The target is a metal-sensitive transcriptional regulator from Leptospira.

Target sequence: MDKKLESSKKIQDRLSRLEGHLKSVKRMVEEGKPCNDVIHQIAAVQAALSKVAKLMIEDHFSHSILAQTKSPELKTDLKEFMASIDNYFRTIH

Starting antibody Fv, numbered sequentially along each chain: VH: QVQLQQSGAELVKPGASVKLSCKASGYTSTNSDVYWVKQRPGQGLEWIGEIDTDDGDTNFNEKFKSKATLTVDKSSSTAYMQLSSLTSEDSAVYYCTRGWYFAYWGQGTLVTVSA VL: DIQMTQSPASLSVSVGETVTITCRASENIDAELAWYQQKQGKSPQLLVYAAGLLKDGVPSRFSGSGSGTQYSLKINSLQSEDFGSYYCQHDDNDPYTFGGGTKLEIK

The predicted pose of the binder on its target:
């Protein structure tokens, strides 16, 4: 516990919640729910997975890159780069 | 069958503290948190905070951070919320909840703060 | 913090009617929205999660829909046991905020 990234518990919780959500979508298919309703839920699962990926990227960046950077100017540039990545994830959804 | 059993109603004086309990039985979800929610008469629901029963880590709504203290006794599957420095604004029903999407709710504990 | 705006605040309807309750989030919540029913004198109970999934045991006359910032709970063919209050909640990031509630009164 003391040797892992601070966000590891958050990532695991989100994935556990997603397992349950995806299981419910599978049940919708088994019960013959309308295609449009199933597709809507698939989109919700996709959005949640993308958020997990975004959180993992942000955590890696913070702990592996920003924490090892001493230059204030470089820190600012790196934070702006990260903001651009964040915008990209928001846009592709 | 999941049950969250909460402690009985409390009648307390301003300035005092009260400790509410929430005991879980039959709970098997992967969500290890216990959540607490406040409901004043004729008003909506407010999330107070949560405690992770695995490691005792807490997270609070900023509004309640100085009002509520959350603890857990893992051996008895019981979570506790202590409310301090009580005022009339603290008179409410307090719920514990568990599970993803706040799926399971206790029956609520009425706290009445009266001079 | 994400603010949840719920409407109407109250509604008086007859058994057999269809009602729709709406909930608007101050920003996109990607269907991370739940609906709860609170009957008079009881604790809230989960009806709908992930905007459109019914909890097991909830009657099929209940349905949830929506995406982005706009969500709805629909009750078809209202029954007398549906009397009570209804709340939406986003549940993605803390603080987890609830809508102001809708009190459903049976004529």
């Amino acid at each position: 516990m003391d040797k892992k990234l601070e966000s590891s518990k958050k990532i695991q919780d989100r994935l556990s919640r997603l397992e349950g959500h995806l299981k419910s979508v599978k049940r919708m298919v088994e019960e013959g729910k309308p295609c449009n309703d199933v597709i809507h839920q698939i989109a919700a699962v996709q959005a949640a997975l993308s958020k997990v990926a975004k959180l993992m990227i942000e955590d890696h960046f913070s702990h592996s890159i920003l924490a090892q950077t001493k230059s204030p100017e470089l820190k600012t540039d790196l934070k702006e780069f990260m903001a651009s990545i964040d915008n990209y994830f928001r846009t592709i959804h | 069958q999941v049950q969250l059993q909460q402690s009985g109603a409390e009648l307390v004086k301003p300035g005092a503290s009260v400790k509410l309990s929430c005991k879980a039985s039959g709970y098997t979800s992967t969500n290890s948190d216990v959540y607490w929610v406040k409901q004043r008469p004729g008003q909506g629901l407010e999330w107070i905070g949560e405690i992770d029963t695995d490691d005792g880590d807490t997270n609070f709504n900023e509004k309640f951070k100085s009002k509520a203290t959350l603890t857990v006794d893992k051996s008895s599957s019981t979570a506790y919320m202590q409310l301090s420095s009580l005022t009339s604004e603290d008179s409410a029903v307090y719920y514990c909840t568990r599970g993803w999407y706040f799926a399971y709710w206790g029956q609520g504990t009425l706290v009445t703060v009266s001079a | 913090d994400i603010q949840m705006t719920q409407s109407p605040a109250s509604l008086s309807v007859s058994v057999g009617e269809t009602v729709t309750i709406t909930c608007r989030a101050s920003e996109n919540i990607d269907a991370e929205l739940a609906w709860y029913q609170q009957k008079q004198g009881k604790s809230p109970q989960l009806l709908v999660y992930a905007a459109g999934l019914l909890k097991d045991g909830v009657p099929s006359r209940f349905s949830g829909s929506g995406s982005g910032t706009q969500y709805s709970l629909k009750i078809n063919s209202l029954q007398s046991e549906d009397f009570g209050s209804y709340y939406c909640q986003h549940d993605d990031n803390d603080p987890y905020t609830f809508g102001g509630g809708t009190k459903l009164e049976i004529k």

Every structure and outcome here is a computed prediction, and nothing has been measured.

## Step 1: VH 100 and 101, VL 91

We put aspartate in place of VH Trp100, arginine in place of VH Tyr101 and asparagine in place of VL Asp91. All three original residues meet target Arg17, Asp91 through a salt bridge, and Trp100 also covers target Asp13 and Ser16. True or false: this variant is predicted to outperform its parent, the best design so far.

False, it is expected to underperform. Asp100 reaches only Arg17, the salt bridge disappears, and Arg101 brings a like charge close. Arg17 probably prefers its aromatic and acidic surroundings.

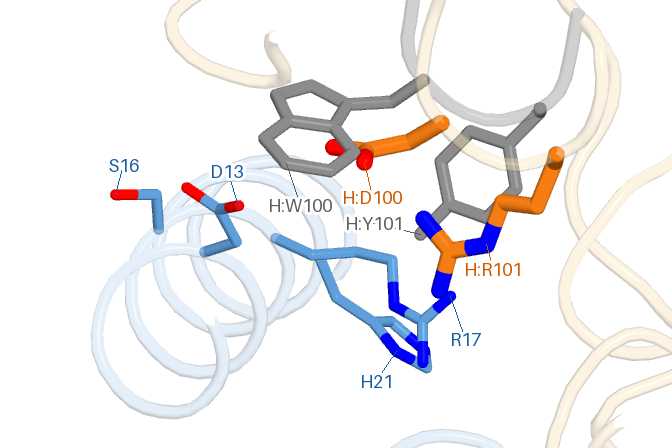
Aspartate at VH 100 and arginine at VH 101 near target Asp13, Ser16, Arg17 and His21, with old side chains gray, new ones orange and target residues blue. Each close-up shows one of several predicted models, with close polar atoms joined by dashes; some don't hold up in repeat predictions, and the text doesn't count them.

## Step 2: VH 101 and VL 50

Try phenylalanine in place of VH Tyr101, which rests against target Arg17, and leucine in place of VL Ala50, which touches target His21 and hydrogen-bonds through its backbone to target Gln41. Does the pair help or harm predicted binding?

It harms it badly. No reliable model of the complex emerges, so contacts cannot tell us whether the missing hydroxyl or the bulkier leucine is responsible.

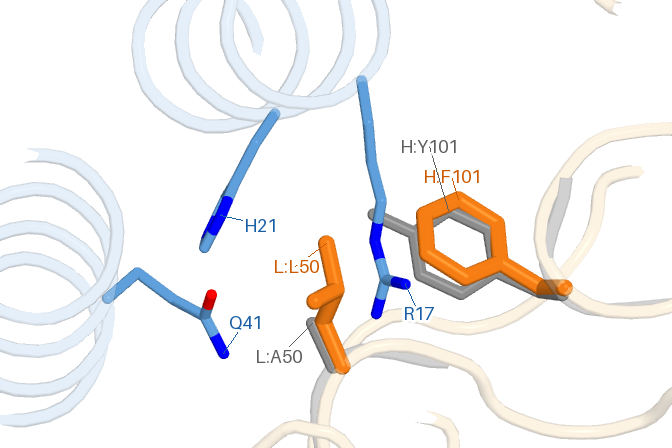
Leucine at VL 50 and phenylalanine at VH 101, with target Arg17, His21 and Gln41.

## Step 3: VL 31

In CDR-L1, VL Ala31 only grazes target Ala44. True or false: phenylalanine in place of Ala31 weakens predicted binding.

False, the model binds more strongly, and this variant becomes the parent. The ring lies across target His40, Ala43, Ala44 and Ala47, while VL Leu53 gains contact with target Ser24. Those small alanines likely leave a flat, nonpolar patch of helix that a ring can cover.

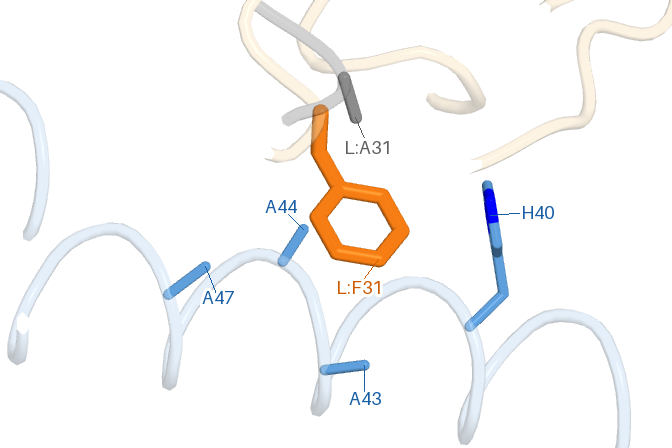
Phenylalanine at VL 31, with target His40, Ala43, Ala44 and Ala47.

## Step 4: VL 50

Return to VL Ala50, in CDR-L2 beside target His21 and Gln41. Would glutamate in its place be expected to raise or lower binding?

Neither, most likely, so the parent stands. Glu50 keeps both contacts and adds a salt bridge to target Arg17. That arginine already has acidic partners, and another may barely repay the cost of shedding its water.

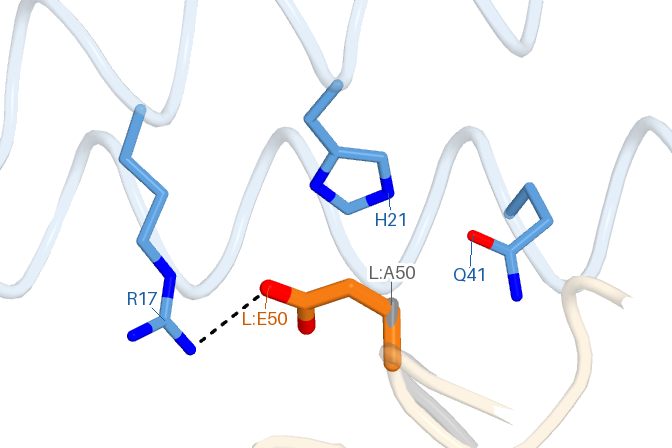
Glutamate at VL 50, with target Arg17, His21 and Gln41.

## Step 5: VH 30 and VL 28

Consider arginine in place of VH Thr30 and tyrosine in place of VL Asn28. The originals just brush target Ser16 and His93, respectively. True or false: this variant should beat the parent in predicted binding.

False, the two roughly tie, and we keep the parent. Arg30 pairs with target Glu19 and Tyr28 leans on His93, but VL Ala50 loses target His21. The gains may be too peripheral to matter, or offset by that loss.

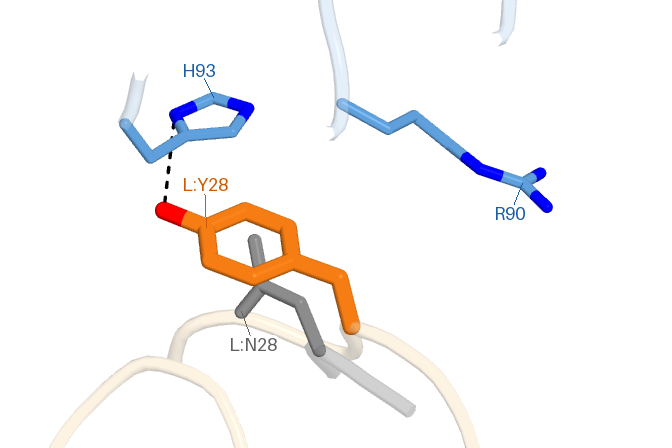
Tyrosine at VL 28, with target Arg90 and His93.

## Step 6: VL 49

The framework residue VL Tyr49 hydrogen-bonds to target Ser24. Is phenylalanine in its place predicted to help or harm?

Neither, really, and tyrosine stays. Without the hydroxyl, the ring hardly reaches Ser24. The bond seems worth little, perhaps because water can satisfy the serine equally well.

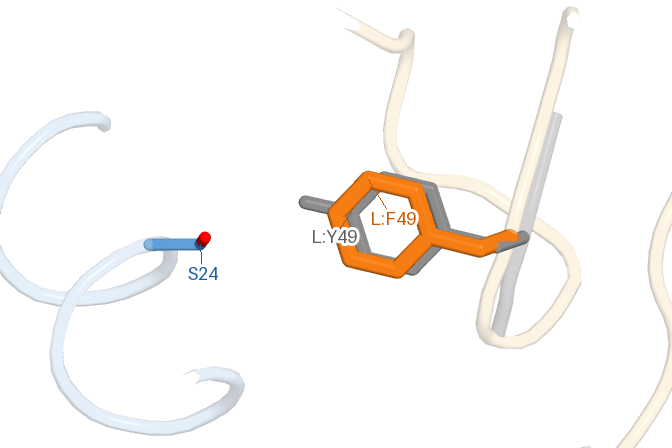
Phenylalanine at VL 49, with target Ser24.

## Step 7: VL 52

VL Gly52, in CDR-L2, makes glancing contact with target His40 and Gln41. True or false: alanine in its place makes a weaker binder in the model.

False; predicted binding barely shifts, and glycine stays. Alanine touches the same residues just as lightly, though VL Leu53 loses target Ser24. There appears to be room for a methyl group, but no reward.

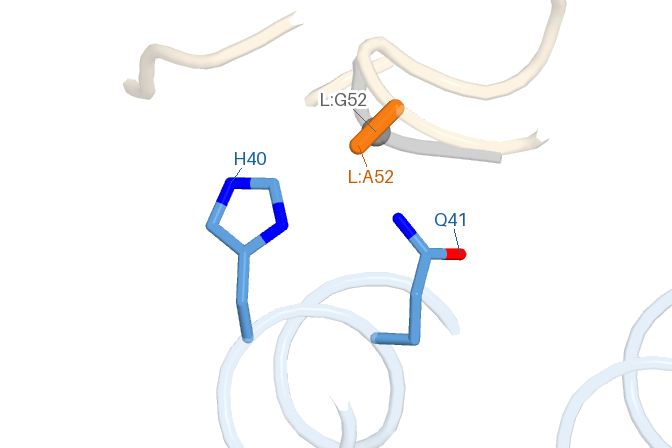
Alanine at VL 52, with target His40 and Gln41.

## Step 8: VL 52 again

Now put phenylalanine in place of VL Gly52, at the edge of target His40 and Gln41. Should we expect binding to rise or fall?

Fall, and steeply. The ring does press against both residues, but VL Phe31 loses His40, VL Ala50 loses its backbone bond to Gln41, and VL Leu53 loses target Ser24. The added bulk probably pushes its neighbors off the target.

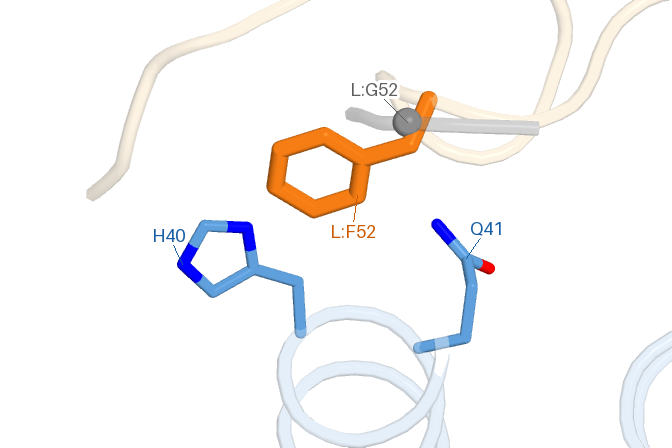
Phenylalanine at VL 52, with target His40 and Gln41.

## Step 9: VL 52 and 91

Take histidine in place of VL Gly52, near target His40 and Gln41, and glutamine in place of VL Asp91, the salt-bridge partner of target Arg17. True or false: the variant is computed to outperform the parent.

False, it falls behind. His52 contacts both residues and hydrogen-bonds to Gln41, but VL Phe31 loses His40 and target Ala47, and VL Ala50 loses its backbone bond. Gln91 scarcely meets Arg17. Crowding and the missing charge could both contribute, despite new VH contacts with target Lys9 and Ser16.

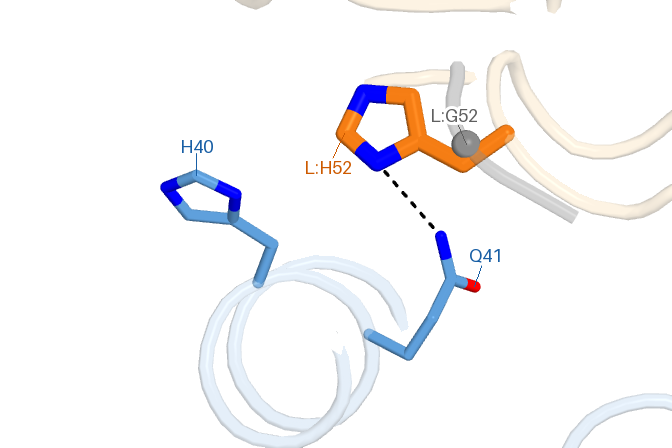
Histidine at VL 52, with target His40 and Gln41.

## Step 10: VH 33 and VL 53

Next come tyrosine in place of VH Asp33 and methionine in place of VL Leu53. Asp33, in CDR-H1, sits near the like charge of target Asp13, while Leu53 touches target His21, Ser24, Met28 and Gln41. Do these substitutions help or harm predicted binding?

They help, and we have a new parent. Tyr33 lies against Asp13 and hydrogen-bonds to it, plausibly turning repulsion into attraction. Flexible Met53 trades His21 for target Val25, perhaps fitting that nonpolar surface better. We cannot divide the credit.

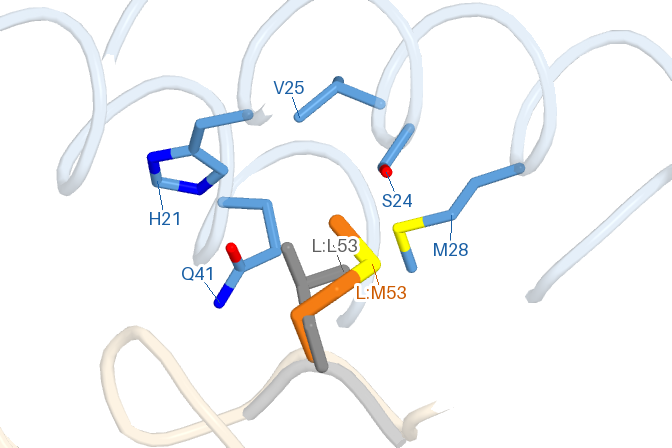
Methionine at VL 53, with target His21, Ser24, Val25, Met28 and Gln41.

## Step 11: VL 31 and 50

Put tryptophan in place of VL Phe31, which covers target His40 and the alanine patch, and leucine in place of VL Ala50, beside target His21 and Gln41. True or false: predicted binding weakens.

True, it does. Leu50 keeps alanine's contacts, but Trp31 holds only target Ala43 and Ala44, and VL Gly66 loses a backbone bond to His40. Salt bridges gained at target Arg14 and Lys51 do not compensate. The larger ring may fit poorly, though leucine remains a suspect too.

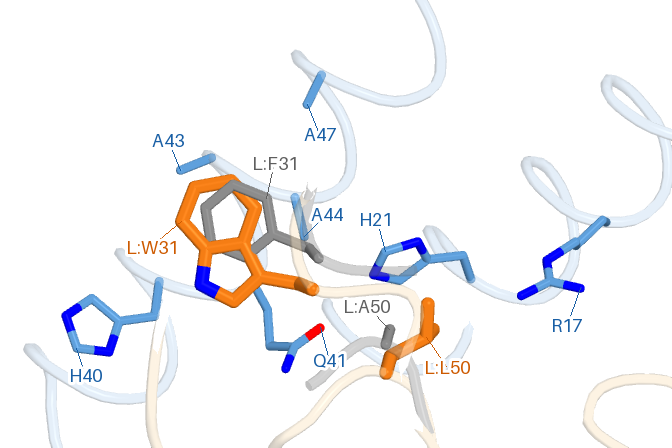
Tryptophan at VL 31 and leucine at VL 50, with target Arg17, His21, His40, Gln41, Ala43, Ala44 and Ala47.

## Step 12: VH 100, VL 31 and 53

Here we have aspartate in place of VH Trp100, alanine in place of VL Phe31 and isoleucine in place of VL Met53. The originals cover, respectively, target Asp13 and Arg17, the alanine patch, and the surface around Val25. Would that raise or lower expected binding?

Lower it, most likely. Asp100 gives up Asp13, Ala31 merely skims Ala44, and Ile53 misses Val25. Lost packing is the probable cause, and reversing step 3 presumably accounts for some of it.

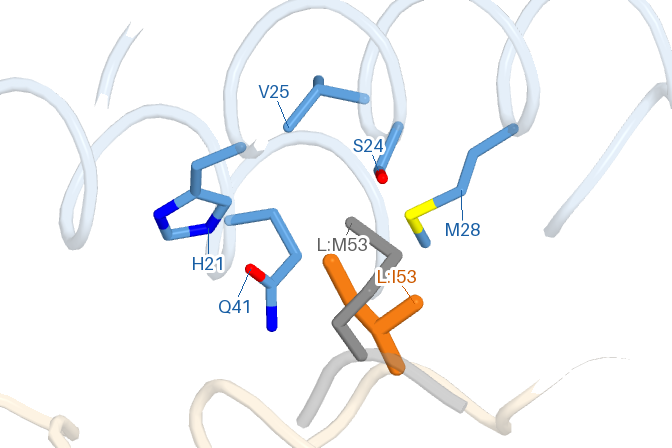
Isoleucine at VL 53, with target His21, Ser24, Val25, Met28 and Gln41.

## Step 13: VL 50

Suppose we use glutamine in place of VL Ala50, still next to target His21 and Gln41. True or false: this variant outperforms the parent in the prediction.

False, they come out about level, and the parent is unchanged. Gln50 makes the same contacts, while VL Asp92 gains a salt bridge to target Arg14. As with glutamate, a flexible polar side chain seems to be accommodated without adding much.

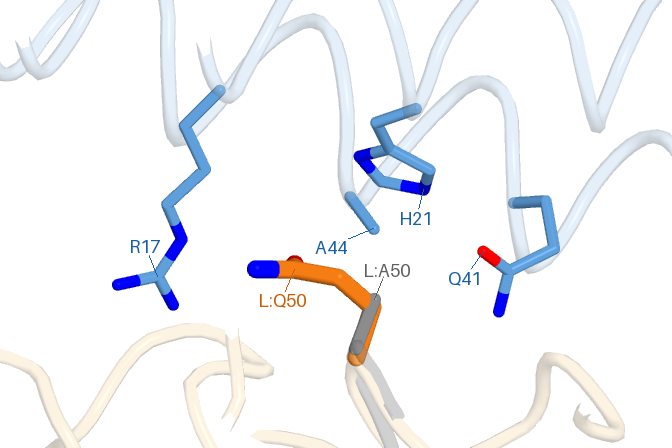
Glutamine at VL 50, with target Arg17, His21, Gln41 and Ala44.

## Step 14: VL 49 and 50

What about leucine in place of both VL Tyr49, which bonds to target Ser24, and VL Ala50, which meets target His21 and Gln41? Is the predicted effect helpful or harmful?

Harmful. Leu49 leaves Ser24 and only brushes Gln41, while Leu50 preserves the old contacts. Polar bonds gained elsewhere, to target Arg14 and Arg17, do not rescue it. Since phenylalanine is tolerated at 49, the ring may be what matters there, but every variant with Leu50 has also done poorly.

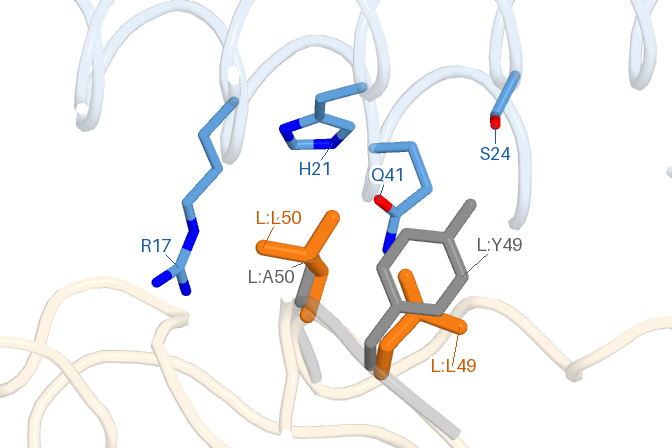
Leucines at VL 49 and 50, with target Arg17, His21, Ser24 and Gln41.

## Step 15: VH 100 and VL 32

Try tyrosine in place of VH Trp100, which lies over target Asp13 and Arg17, and tryptophan in place of VL Glu32, which forms a salt bridge with Arg17. True or false: the modelled binder becomes weaker.

True, much weaker. Tyr100 retains both contacts, and Trp32 settles against target Arg14, Arg17 and Ala48, but the salt bridge is gone and VL Met53 loses target Val25. Swapping an acid for bulk among positive charges is a plausible cause, though the smaller CDR-H3 ring may contribute.

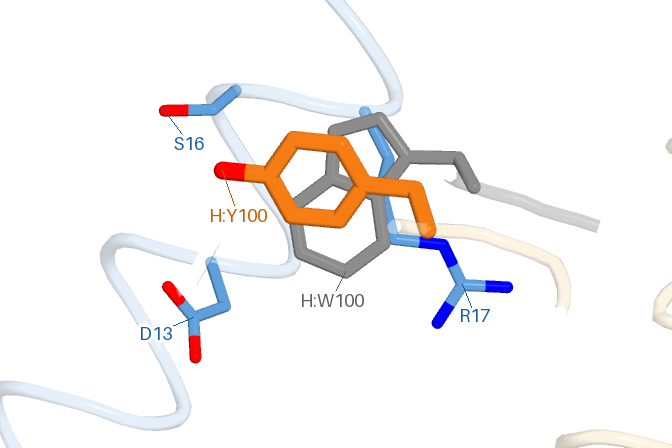
Tyrosine at VH 100, with target Asp13, Ser16 and Arg17.

## Step 16: VH 101, VL 31 and 91

We put lysine in place of VH Tyr101, asparagine in place of VL Phe31 and lysine in place of VL Asp91. Tyr101 and Asp91 engage target Arg17, and Phe31 covers the target's alanine patch. Is binding expected to go up or down?

Far down. The complex cannot be modelled with confidence, so there are no contacts to inspect. Chemistry suggests that two lysines would repel Arg17, and that asparagine would cover the nonpolar patch poorly.

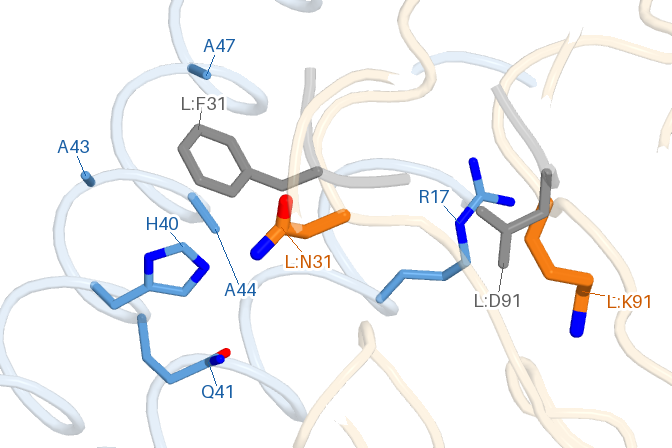
Asparagine at VL 31 and lysine at VL 91, with target Arg17, His40, Gln41, Ala43, Ala44 and Ala47.

## Step 17: VL 92

In CDR-L3, VL Asp92 has a backbone bond to target Arg14 and a salt bridge to target Lys51. True or false: serine in its place is predicted to beat the parent.

False, it is roughly a tie, and aspartate stays. Ser92 hydrogen-bonds to both residues, and VL Glu32 gains salt bridges to both. The neighboring acid apparently covers for the missing charge.

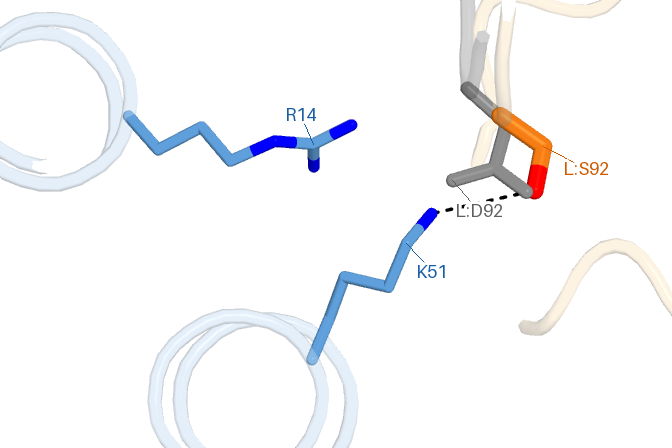
Serine at VL 92, with target Arg14 and Lys51.

## Step 18: VL 50, 93 and 95

Take glutamine in place of VL Ala50, phenylalanine in place of VL Asn93 and isoleucine in place of VL Pro95. Ala50 meets target His21 and Gln41, Asn93 grazes target Arg14 and Lys51, and Pro95 has no lasting target contact. Does the combination help or harm predicted binding?

It helps, and all three are kept. Phe93 spreads over target Lys10, Asp13, Arg14 and Arg17, probably lying along their carbon stems. VH Tyr33 gains target Lys10 and VH Asp54 pairs with target Lys9, although VL Glu32 loses Arg17 and VH Asp52 nears the like charge of Asp13. Gln50 keeps the old contacts and changes little on its own, which points toward Phe93. Still, Ile95 could reshape the loop while staying off the target.

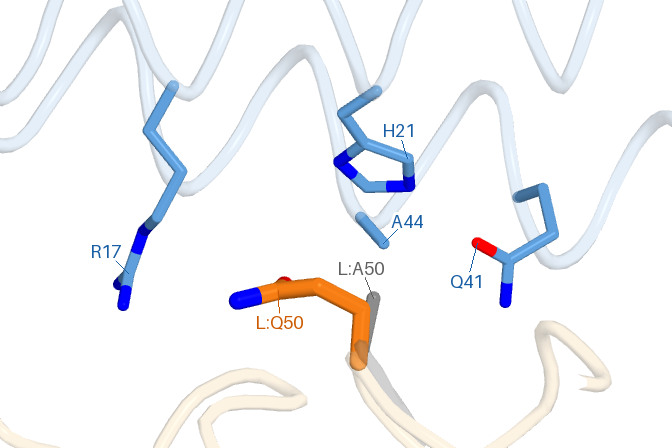
Glutamine at VL 50, with target Arg17, His21, Gln41 and Ala44.

## What the target wants

The best design carries VH Tyr33 and VL Phe31, Gln50, Met53, Phe93 and Ile95. It is predicted to bind far better than the starting antibody.

Its sequence: VH: QVQLQQSGAELVKPGASVKLSCKASGYTSTNSYVYWVKQRPGQGLEWIGEIDTDDGDTNFNEKFKSKATLTVDKSSSTAYMQLSSLTSEDSAVYYCTRGWYFAYWGQGTLVTVSA VL: DIQMTQSPASLSVSVGETVTITCRASENIDFELAWYQQKQGKSPQLLVYQAGMLKDGVPSRFSGSGSGTQYSLKINSLQSEDFGSYYCQHDDFDIYTFGGGTKLEIK

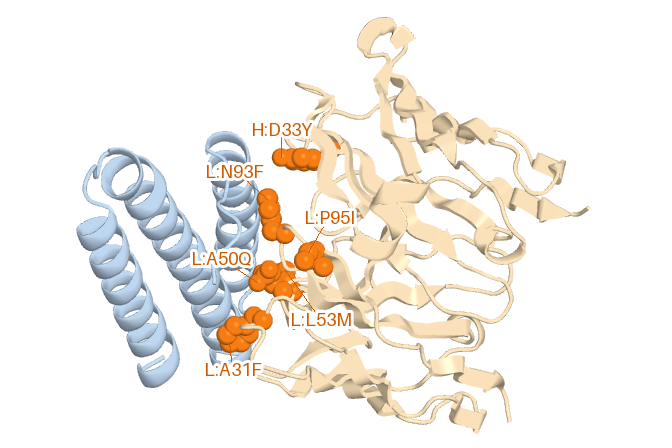
The whole final complex, with the target pale blue, the binder pale orange and side chains that differ from the start as orange spheres.

The predictions favor aromatic rings laid on the target's helices. The clearest case is phenylalanine at VL 31, over His40 and the alanine patch. Around target Asp13 and Arg17, they favor VH Tyr33, Trp100 and Tyr101 together with VL Phe93, although none of these is tested alone. Methionine at VL 53 appears to suit target Val25 and Met28, and VL 49 accepts either tyrosine or phenylalanine.

They also favor acids facing the target's positive charges: VL Asp91 at Arg17, VL Glu32 near Arg17 or Lys51, and VH Asp52 and Asp54 at Lys9. VL 92 can be acidic or small and polar, and VL 50 can be alanine, glutamate or glutamine.

What they disfavor is anything as large as a ring at VL 52 and, judging from combined substitutions, positive charge beside Arg17, leucine at VL 50 and loss of the CDR-H3 aromatics. An added contact seems to pay only when it covers useful surface and leaves its neighbors largely in place.